# Mutations in a minibinder against an ArdA-like antirestriction protein

Target, an ArdA-like antirestriction protein from Immanueltrevirus: MELFWKNADTHDYNDGGGLDLSDVWAEPTVYDADDLFVAVVHHIALWALEKDYSMDRIVGFTLDHDGDEVEISSTAGDWTWLKEVCEVVVYDESDGSIPICAVLGSIKDTLWSQFNFDSIKDLEDTYSQEWSGDYQDFAKDQMENSGEDLPEHLEYYFNYQDYGEHLIESDYTIIEFANEEFLFYNS

Starting design, a 67-residue minibinder: MSKKEKRRELFKDFLDLMDSFVEEYQALKRMLEEGDGENSEELKEMIEEIEEKMDEAKEEFKRKLRQ

This is the structural model for those sequences.
């Protein structure tokens, strides 16, 4: 996962910088997200020194995962989001329980810098599953998991498609990232 | 003030401190480049002090986070 940024005067990544966050995570002094945050800030400071540029003039932070981008912030001097980015990277590197694309999709949908995402734990509490788009199968799985059994003769008349559409529309939010879809419970 | 809000302030203070060190370093580097060499050893020593202060600030910030 790579972090990119721009020069505030040009708004062009060719005049900006980049940092491979997996490489920073691999550094011997980095053990958690707080360590990663400090290391990332230090690397960006060293970039600013090399370019003869002030850190508060950096804009347009973008997170890239395998070619799919999440724009994080376009406001110069606003770095309040960086700690949460570090938590996302640590989560990805530790093989967390929800797919990283579901995390990135949720953040992209809510605009990272506008919402105070406190931790990925809030996302884990609301994550349900990958979404195939098949409402009938979803409805059948939900009924099986709840222990509800339809008699065989009534099953022929039950509209699983309508029930699945109702469940999704009322209780879930669909999040998309990198041509994948995910279900989160409405909170 | 919540614990989370206090931590966010610490992170912002660290960013501001690092930015101030970058600005001072750049000012000294320009002085070294524009000079005729008369003060070059003093300016190099001052630049090294800033690099050391950046490393110290990083370690002190880690300690503050862990109490």
């Amino acid at each position: 996962m790579e972090l990119f940024w721009k020069n505030a005067d040009t708004h062009d990544y060719n005049d900006g910088g980049g940092l491979d966050l997996s490489d920073v995570w691999a550094e011997p002094t980095v053990y958690d997200a707080d360590d990663l945050f400090v290391a990332v800030v230090h690397h960006i400071a060293l970039w600013a020194l090399e370019k003869d540029y002030s850190m508060d003039r950096i804009v347009g932070f973008t997170l890239d995962h395998d070619g799919d981008e999440v724009e994080i912030s376009s406001t110069a001097g606003d770095w309040t989001w960086l700690k949460e980015v570090c938590e996302v990277v640590v989560y990805d590197e530790s093989d967390g329980s929800i797919p990283i694309c579901a995390v990135l999709g949720s953040i992209k949908d809510t605009l990272w810098s506008q919402f105070n995402f406190d931790s990925i734990k809030d996302l884990e509490d609301t994550y349900s599953q990958e979404w195939s788009g098949d409402y009938q199968d979803f409805a059948k799985d939900q009924m099986e998991n709840s222990g509800e059994d339809l008699p065989e003769h009534l099953e022929y008349y039950f509209n699983y498609q309508d029930y699945g559409e109702h469940l999704i529309e009322s209780d879930y939010t669909i999040i998309e990232f990198a041509n994948e879809e995910f279900l989160f419970y409405n909170s | 003030m919540s614990k989370k809000e206090k931590r966010r302030e610490l992170f912002k203070d660290f960013l501001d401190l690092m930015d101030s060190f970058v600005e001072e370093y750049q000012a000294l580097k320009r002085m070294l480049e524009e000079g005729d060499g008369e003060n070059s050893e003093e300016l190099k020593e001052m630049i090294e002090e800033i690099e050391e202060k950046m490393d110290e600030a990083k370690e002190e910030f880690k300690r503050k986070l862990r109490q």

The site is largely helical. Target residues F37, V38, V41, A45, L46, L49, M55 and W79 form a hydrophobic surface around H42, bordered by acidic residues such as D34, D35, D56 and D118. The binder starts with two helices against it.

All structures and effects come from a prediction model and may differ from real binding. Each design mutates the incumbent, the best design so far, and is compared with it.

## Design 1: R7Q, K58Q and R66I

With R7Q in helix 1 and K58Q and R66I in helix 2, computed binding goes down. In the incumbent, R7 forms a salt bridge with target D34, R66 pairs with target D32 and D35, and K58 rests on target V38. The variant cannot be placed reliably. Removing positive charges beside an acidic patch is a plausible cause, and the starting design stays.

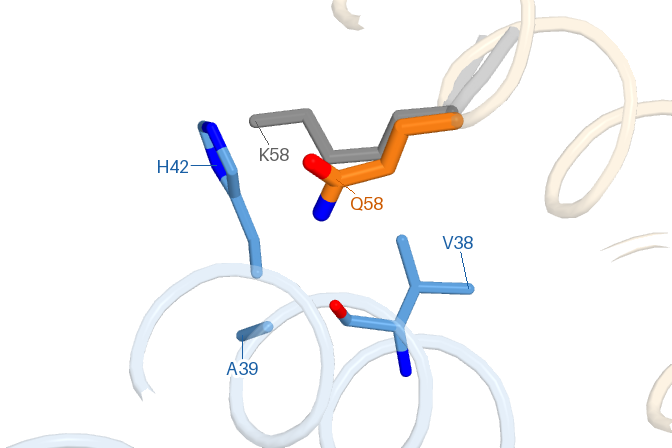
K58Q overlaid on the earlier pose near target V38, A39 and H42, with the old side chain gray, the new one orange and target residues blue. These views use one predicted model apiece and draw its polar contacts as dashes; the discussion ignores those that don't recur across predictions.

## Design 2: F11R, E59A and L65F

Combining F11R in helix 1 with E59A and L65F in helix 2 increases predicted affinity greatly. R11 lies against target F37 and K83 as the phenylalanine did, despite sharing K83's charge. F65 retains the leucine's contact with target D34 and reaches V38, which binder F61 leaves. Position 59 has no stable contact in either form. Added packing and a less negative binder may both help, but the effects are not separable. This design becomes the incumbent.

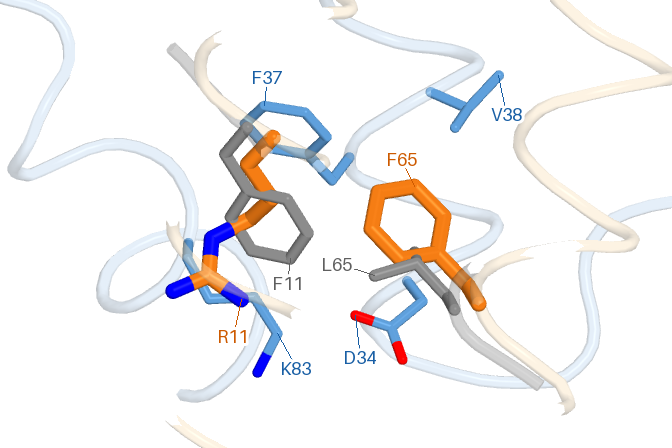
F11R and L65F with target D34, F37, V38 and K83.

## Design 3: F14L, Y25F and F65V

F14L and Y25F in helix 1, together with F65V in helix 2, make predicted binding much weaker. The original rings cover target V38 and V41 (F14), L49 (Y25), and D34 and V38 (F65). The model finds no dependable pose for the variant. Smaller side chains may leave V38 poorly covered, although the lost tyrosine hydroxyl could also matter.

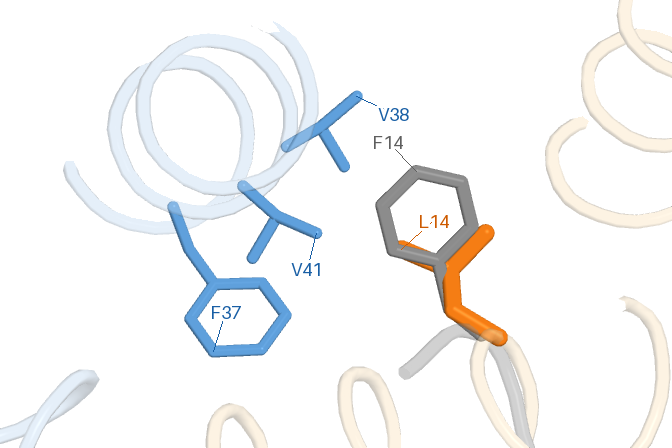
F14L overlaid on the earlier pose beside target F37, V38 and V41.

## Design 4: K58F

On its own, K58F in helix 2 is predicted to weaken binding sharply. The incumbent's lysine lies across target V38 and H42 and hydrogen-bonds to the histidine. Phenylalanine has neither its charge nor a polar tip, which may explain the loss, but the new pose is too uncertain to confirm this.

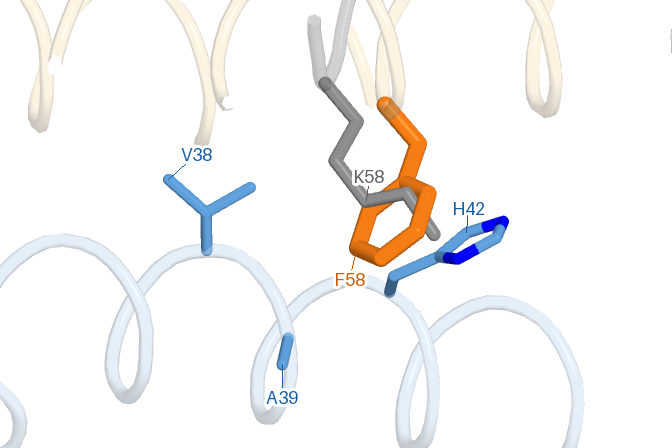
K58F near target V38, A39 and H42.

## Design 5: E51R

Computed binding goes up substantially with E51R in helix 2. The glutamate has no persistent contact, whereas arginine forms a salt bridge with target E50. Binder M18 gains packing on target A45, and binder M54 on A45 and L46, while hydrogen bonds from binder Q26 and K58 drop out. Reversing the charge probably suits this acidic surface and lets the helices settle against it. E51R is carried forward.

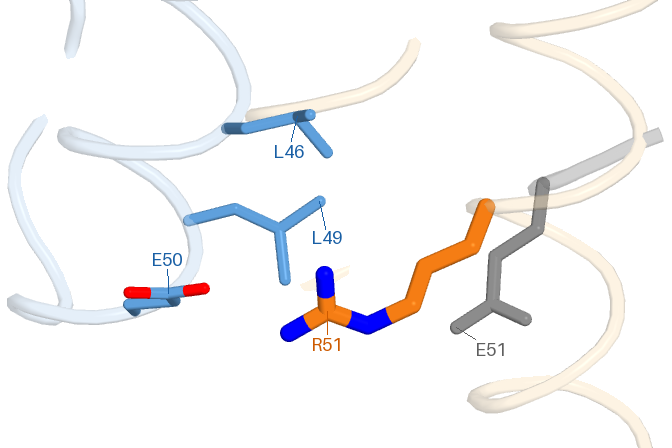
E51R beside target L46, L49 and E50.

## Design 6: Q26F

Q26F in helix 1 leaves predicted affinity about the same. Glutamine touches target D52 and hydrogen-bonds to the backbone of Y53, while phenylalanine packs against both. Packing appears to offset the lost hydrogen bond at this loop, and the incumbent stands.

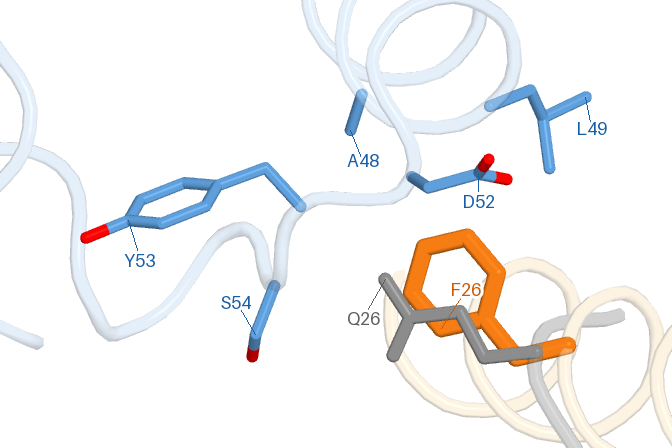
Q26F near target A48, L49, D52, Y53 and S54.

## Design 7: K4E, I50V and R66K

The design with K4E in helix 1 and I50V and R66K in helix 2 scores level with the incumbent. E4 gives up the lysine's salt bridge with target D118, and V50 loses a marginal contact with target L49. K66 preserves the salt bridge with target D35, suggesting that either basic residue serves there. None is retained.

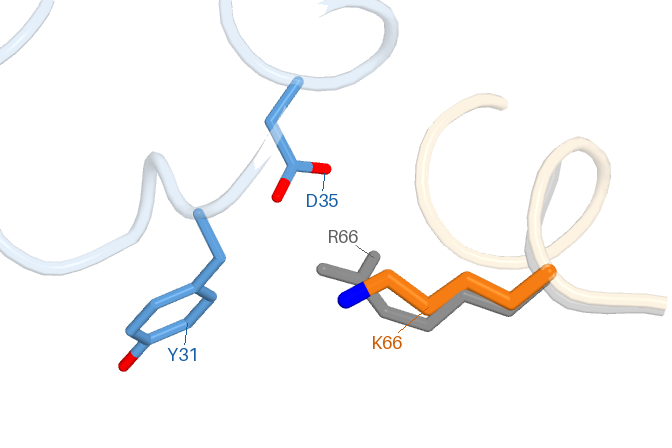
R66K with target Y31 and D35.

## Design 8: D19F and E38L

D19F in helix 1 and E38L in the binder's loop are together predicted to strengthen binding. The aspartate packs only on target M55, but phenylalanine extends to D56, G77 and W79. Residue 38 has no lasting contact before or after. Filling this partly hydrophobic patch is the likelier explanation, though neither mutation is tested alone. The gain comes despite loss of the salt bridge between binder R51 and target E50. Both mutations enter the incumbent.

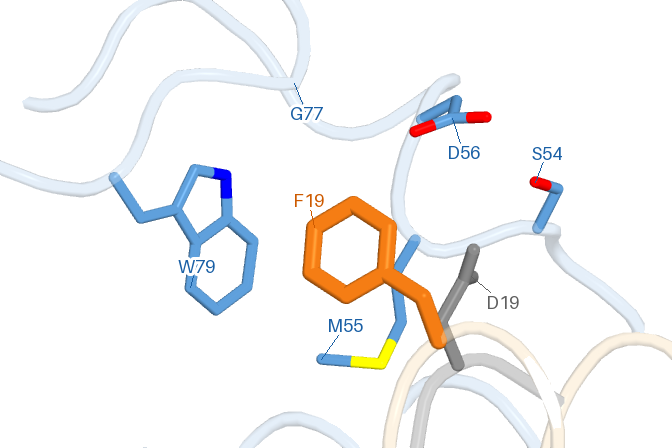
D19F among target S54, M55, D56, G77 and W79.

## Design 9: R8A, F14H and F19Y

Predicted affinity decreases steeply with R8A, F14H and F19Y, all in helix 1. A8 loses the arginine's hydrogen bonds to target N116 and the F117 backbone. H14 keeps target V38 but loses V41. Y19 stays on target M55 and hydrogen-bonds to W79, but no longer packs on D56, G77 or W79. Polar rings seem to cover this surface less well, although R8A may share responsibility.

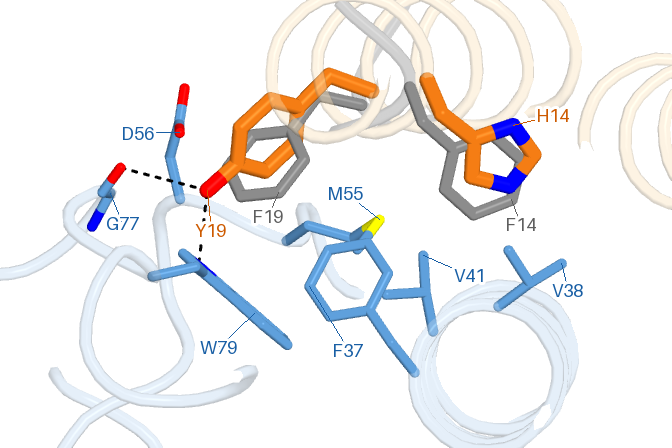
F19Y and F14H with target F37, V38, V41, M55, D56, G77 and W79.

## Design 10: L15A and M18E

The helix 1 pair L15A and M18E scores far below the incumbent. Alanine still meets target V41 and W79 but falls short of F37. E18 remains on target V41 and trades packing on H42 for a hydrogen bond. That bond probably cannot repay the combined cost of thinner packing and a charge in the hydrophobic center.

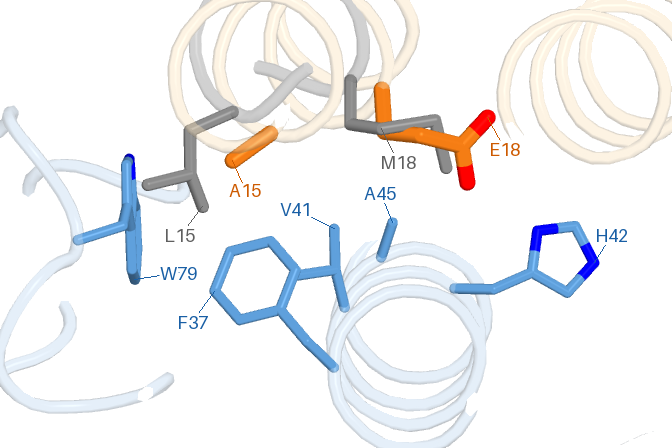
M18E and L15A against target F37, V41, H42, A45 and W79.

## Design 11: Y25W

Computed binding is essentially unchanged by Y25W in helix 1. Both rings rest on target L49, and neighboring contacts shift, with binder V22 gaining target A48 and losing L49. The larger ring finds no new partner and is not kept.

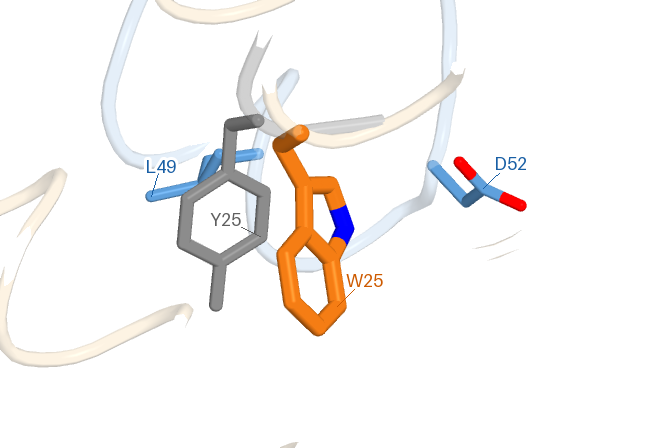
Y25W near target L49 and D52.

## Design 12: K4A

K4A, early in helix 1, makes no appreciable difference to predicted binding. Alanine still touches target D118 but loses the lysine's salt bridge with D122 and hydrogen bond to the N116 backbone. As with K4E, these peripheral polar contacts appear dispensable, perhaps because water competes for them. The incumbent is unchanged.

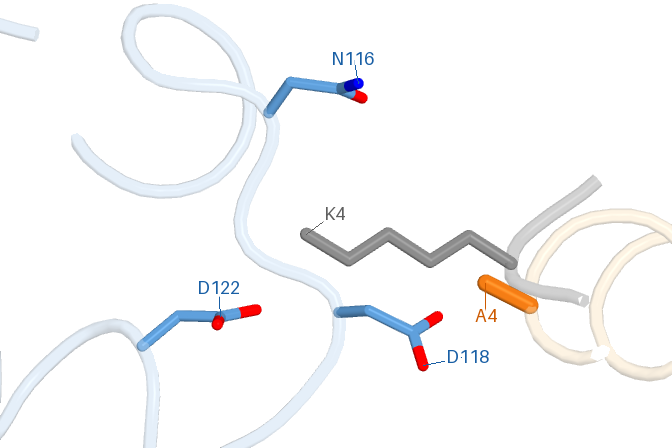
K4A with target N116, D118 and D122.

## Design 13: R11D and F61L

Predicted binding is weaker with R11D in helix 1 and F61L in helix 2. D11 stays on target F37 and pairs with K83, but the arginine's salt bridge with D118 disappears. L61 packs on target V38, which F61 only grazes, while binder F65 loses that contact. The surrounding acidic residues may outweigh the attraction to K83, though F61L could contribute too.

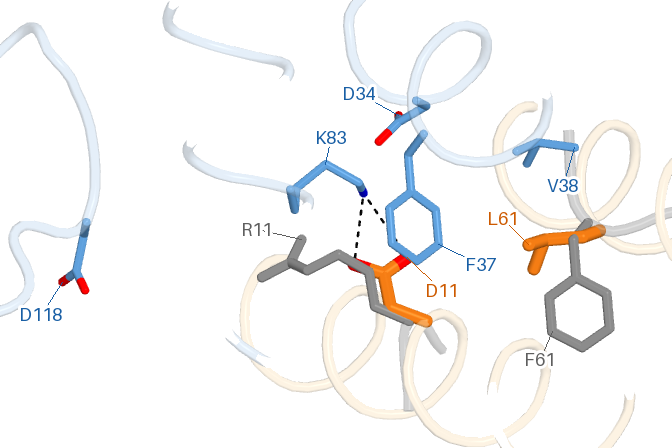
R11D and F61L near target D34, F37, V38, K83 and D118.

## Design 14: M18H and F19N

M18H and F19N in helix 1 send computed binding far down. H18 keeps target V41 and exchanges H42 for A45. N19 hydrogen-bonds to target S54, D56 and the M55 backbone, but its packing shrinks to M55 alone. As in designs 9 and 10, new hydrogen bonds seem a poor substitute for nonpolar coverage here.

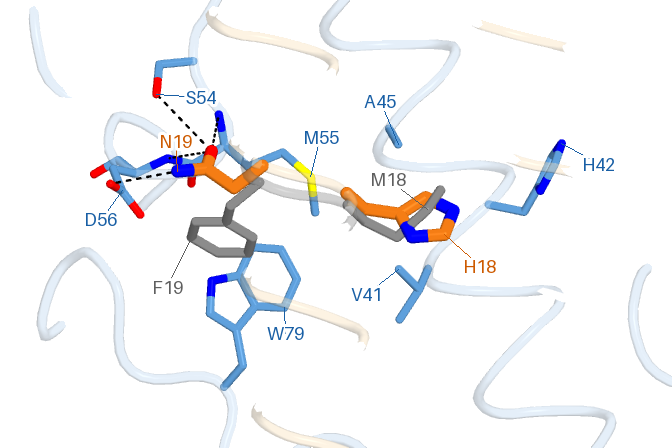
F19N and M18H with target V41, H42, A45, S54, M55, D56 and W79.

## Design 15: V22I

With V22I in helix 1, predicted affinity holds steady. Isoleucine retains the valine's contacts with target A45, L49 and M55 and adds A48. The extra carbon fits without evident benefit, so valine stays.

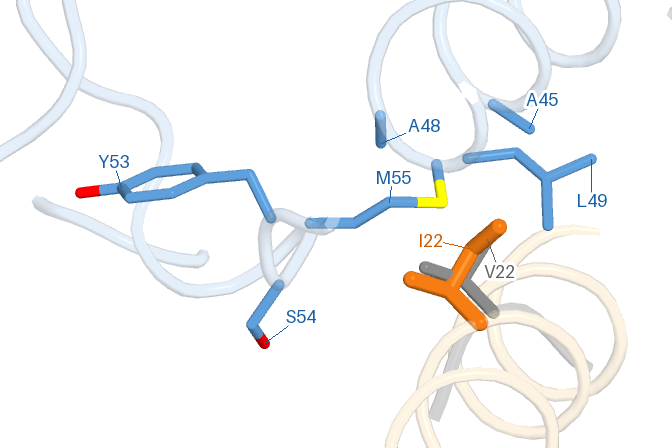
V22I among target A45, A48, L49, Y53, S54 and M55.

## Design 16: Q26N and K58Y

Q26N in helix 1 with K58Y in helix 2 scores about even with the incumbent. N26 replaces packing on target D52 with a hydrogen bond to the Y53 backbone. Y58 keeps target V38 and H42 and adds A39. A ring can therefore fit at 58. The hydroxyl or the altered background may distinguish this from K58F, but the contacts do not settle it.

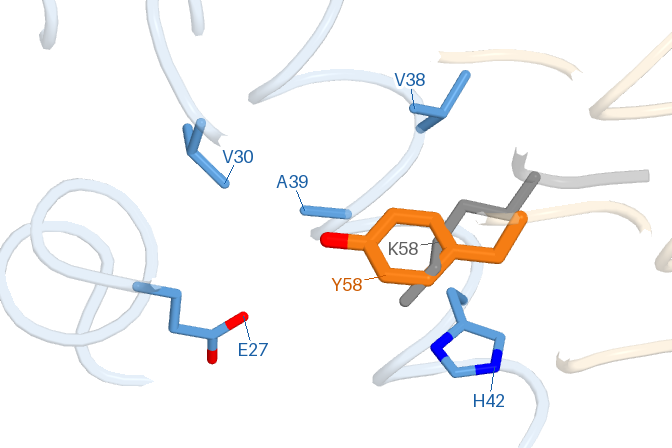
K58Y beside target E27, V30, V38, A39 and H42.

## Final design and target preferences

Design 8 is the overall best. It carries F11R, D19F, E38L, E51R, E59A and L65F, and has a confidently modelled interface and much stronger predicted binding than the start.

Final sequence: MSKKEKRRELRKDFLDLMFSFVEEYQALKRMLEEGDGLNSEELKEMIEEIREKMDEAKAEFKRKFRQ

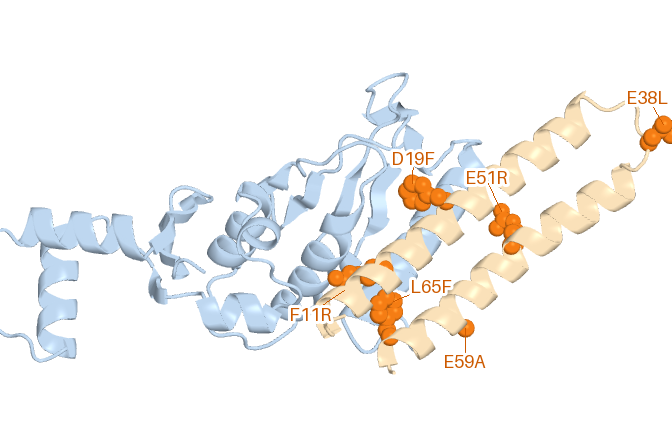
The final complex, with the target pale blue, the binder pale orange and side chains that differ from the start as orange spheres.

The predictions favor a nonpolar helix 1 face, with binder F14, L15, M18, F19 and V22 covering the target from F37 and V38 to M55 and W79. Binder M54 and F65 extend this packing from helix 2. Around it they favor basic residues, most clearly arginine at 51 and probably R7, R11 and arginine or lysine at 66. Position 58 suits lysine and can accommodate tyrosine, while 4, 25 and 26 tolerate the substitutions tried.

The predictions argue against phenylalanine at 58, smaller or more polar residues at 14, 15, 18 and 19, and removing positive charge opposite target D34 and D35. Except for K58F, those cautions rest on combined mutations.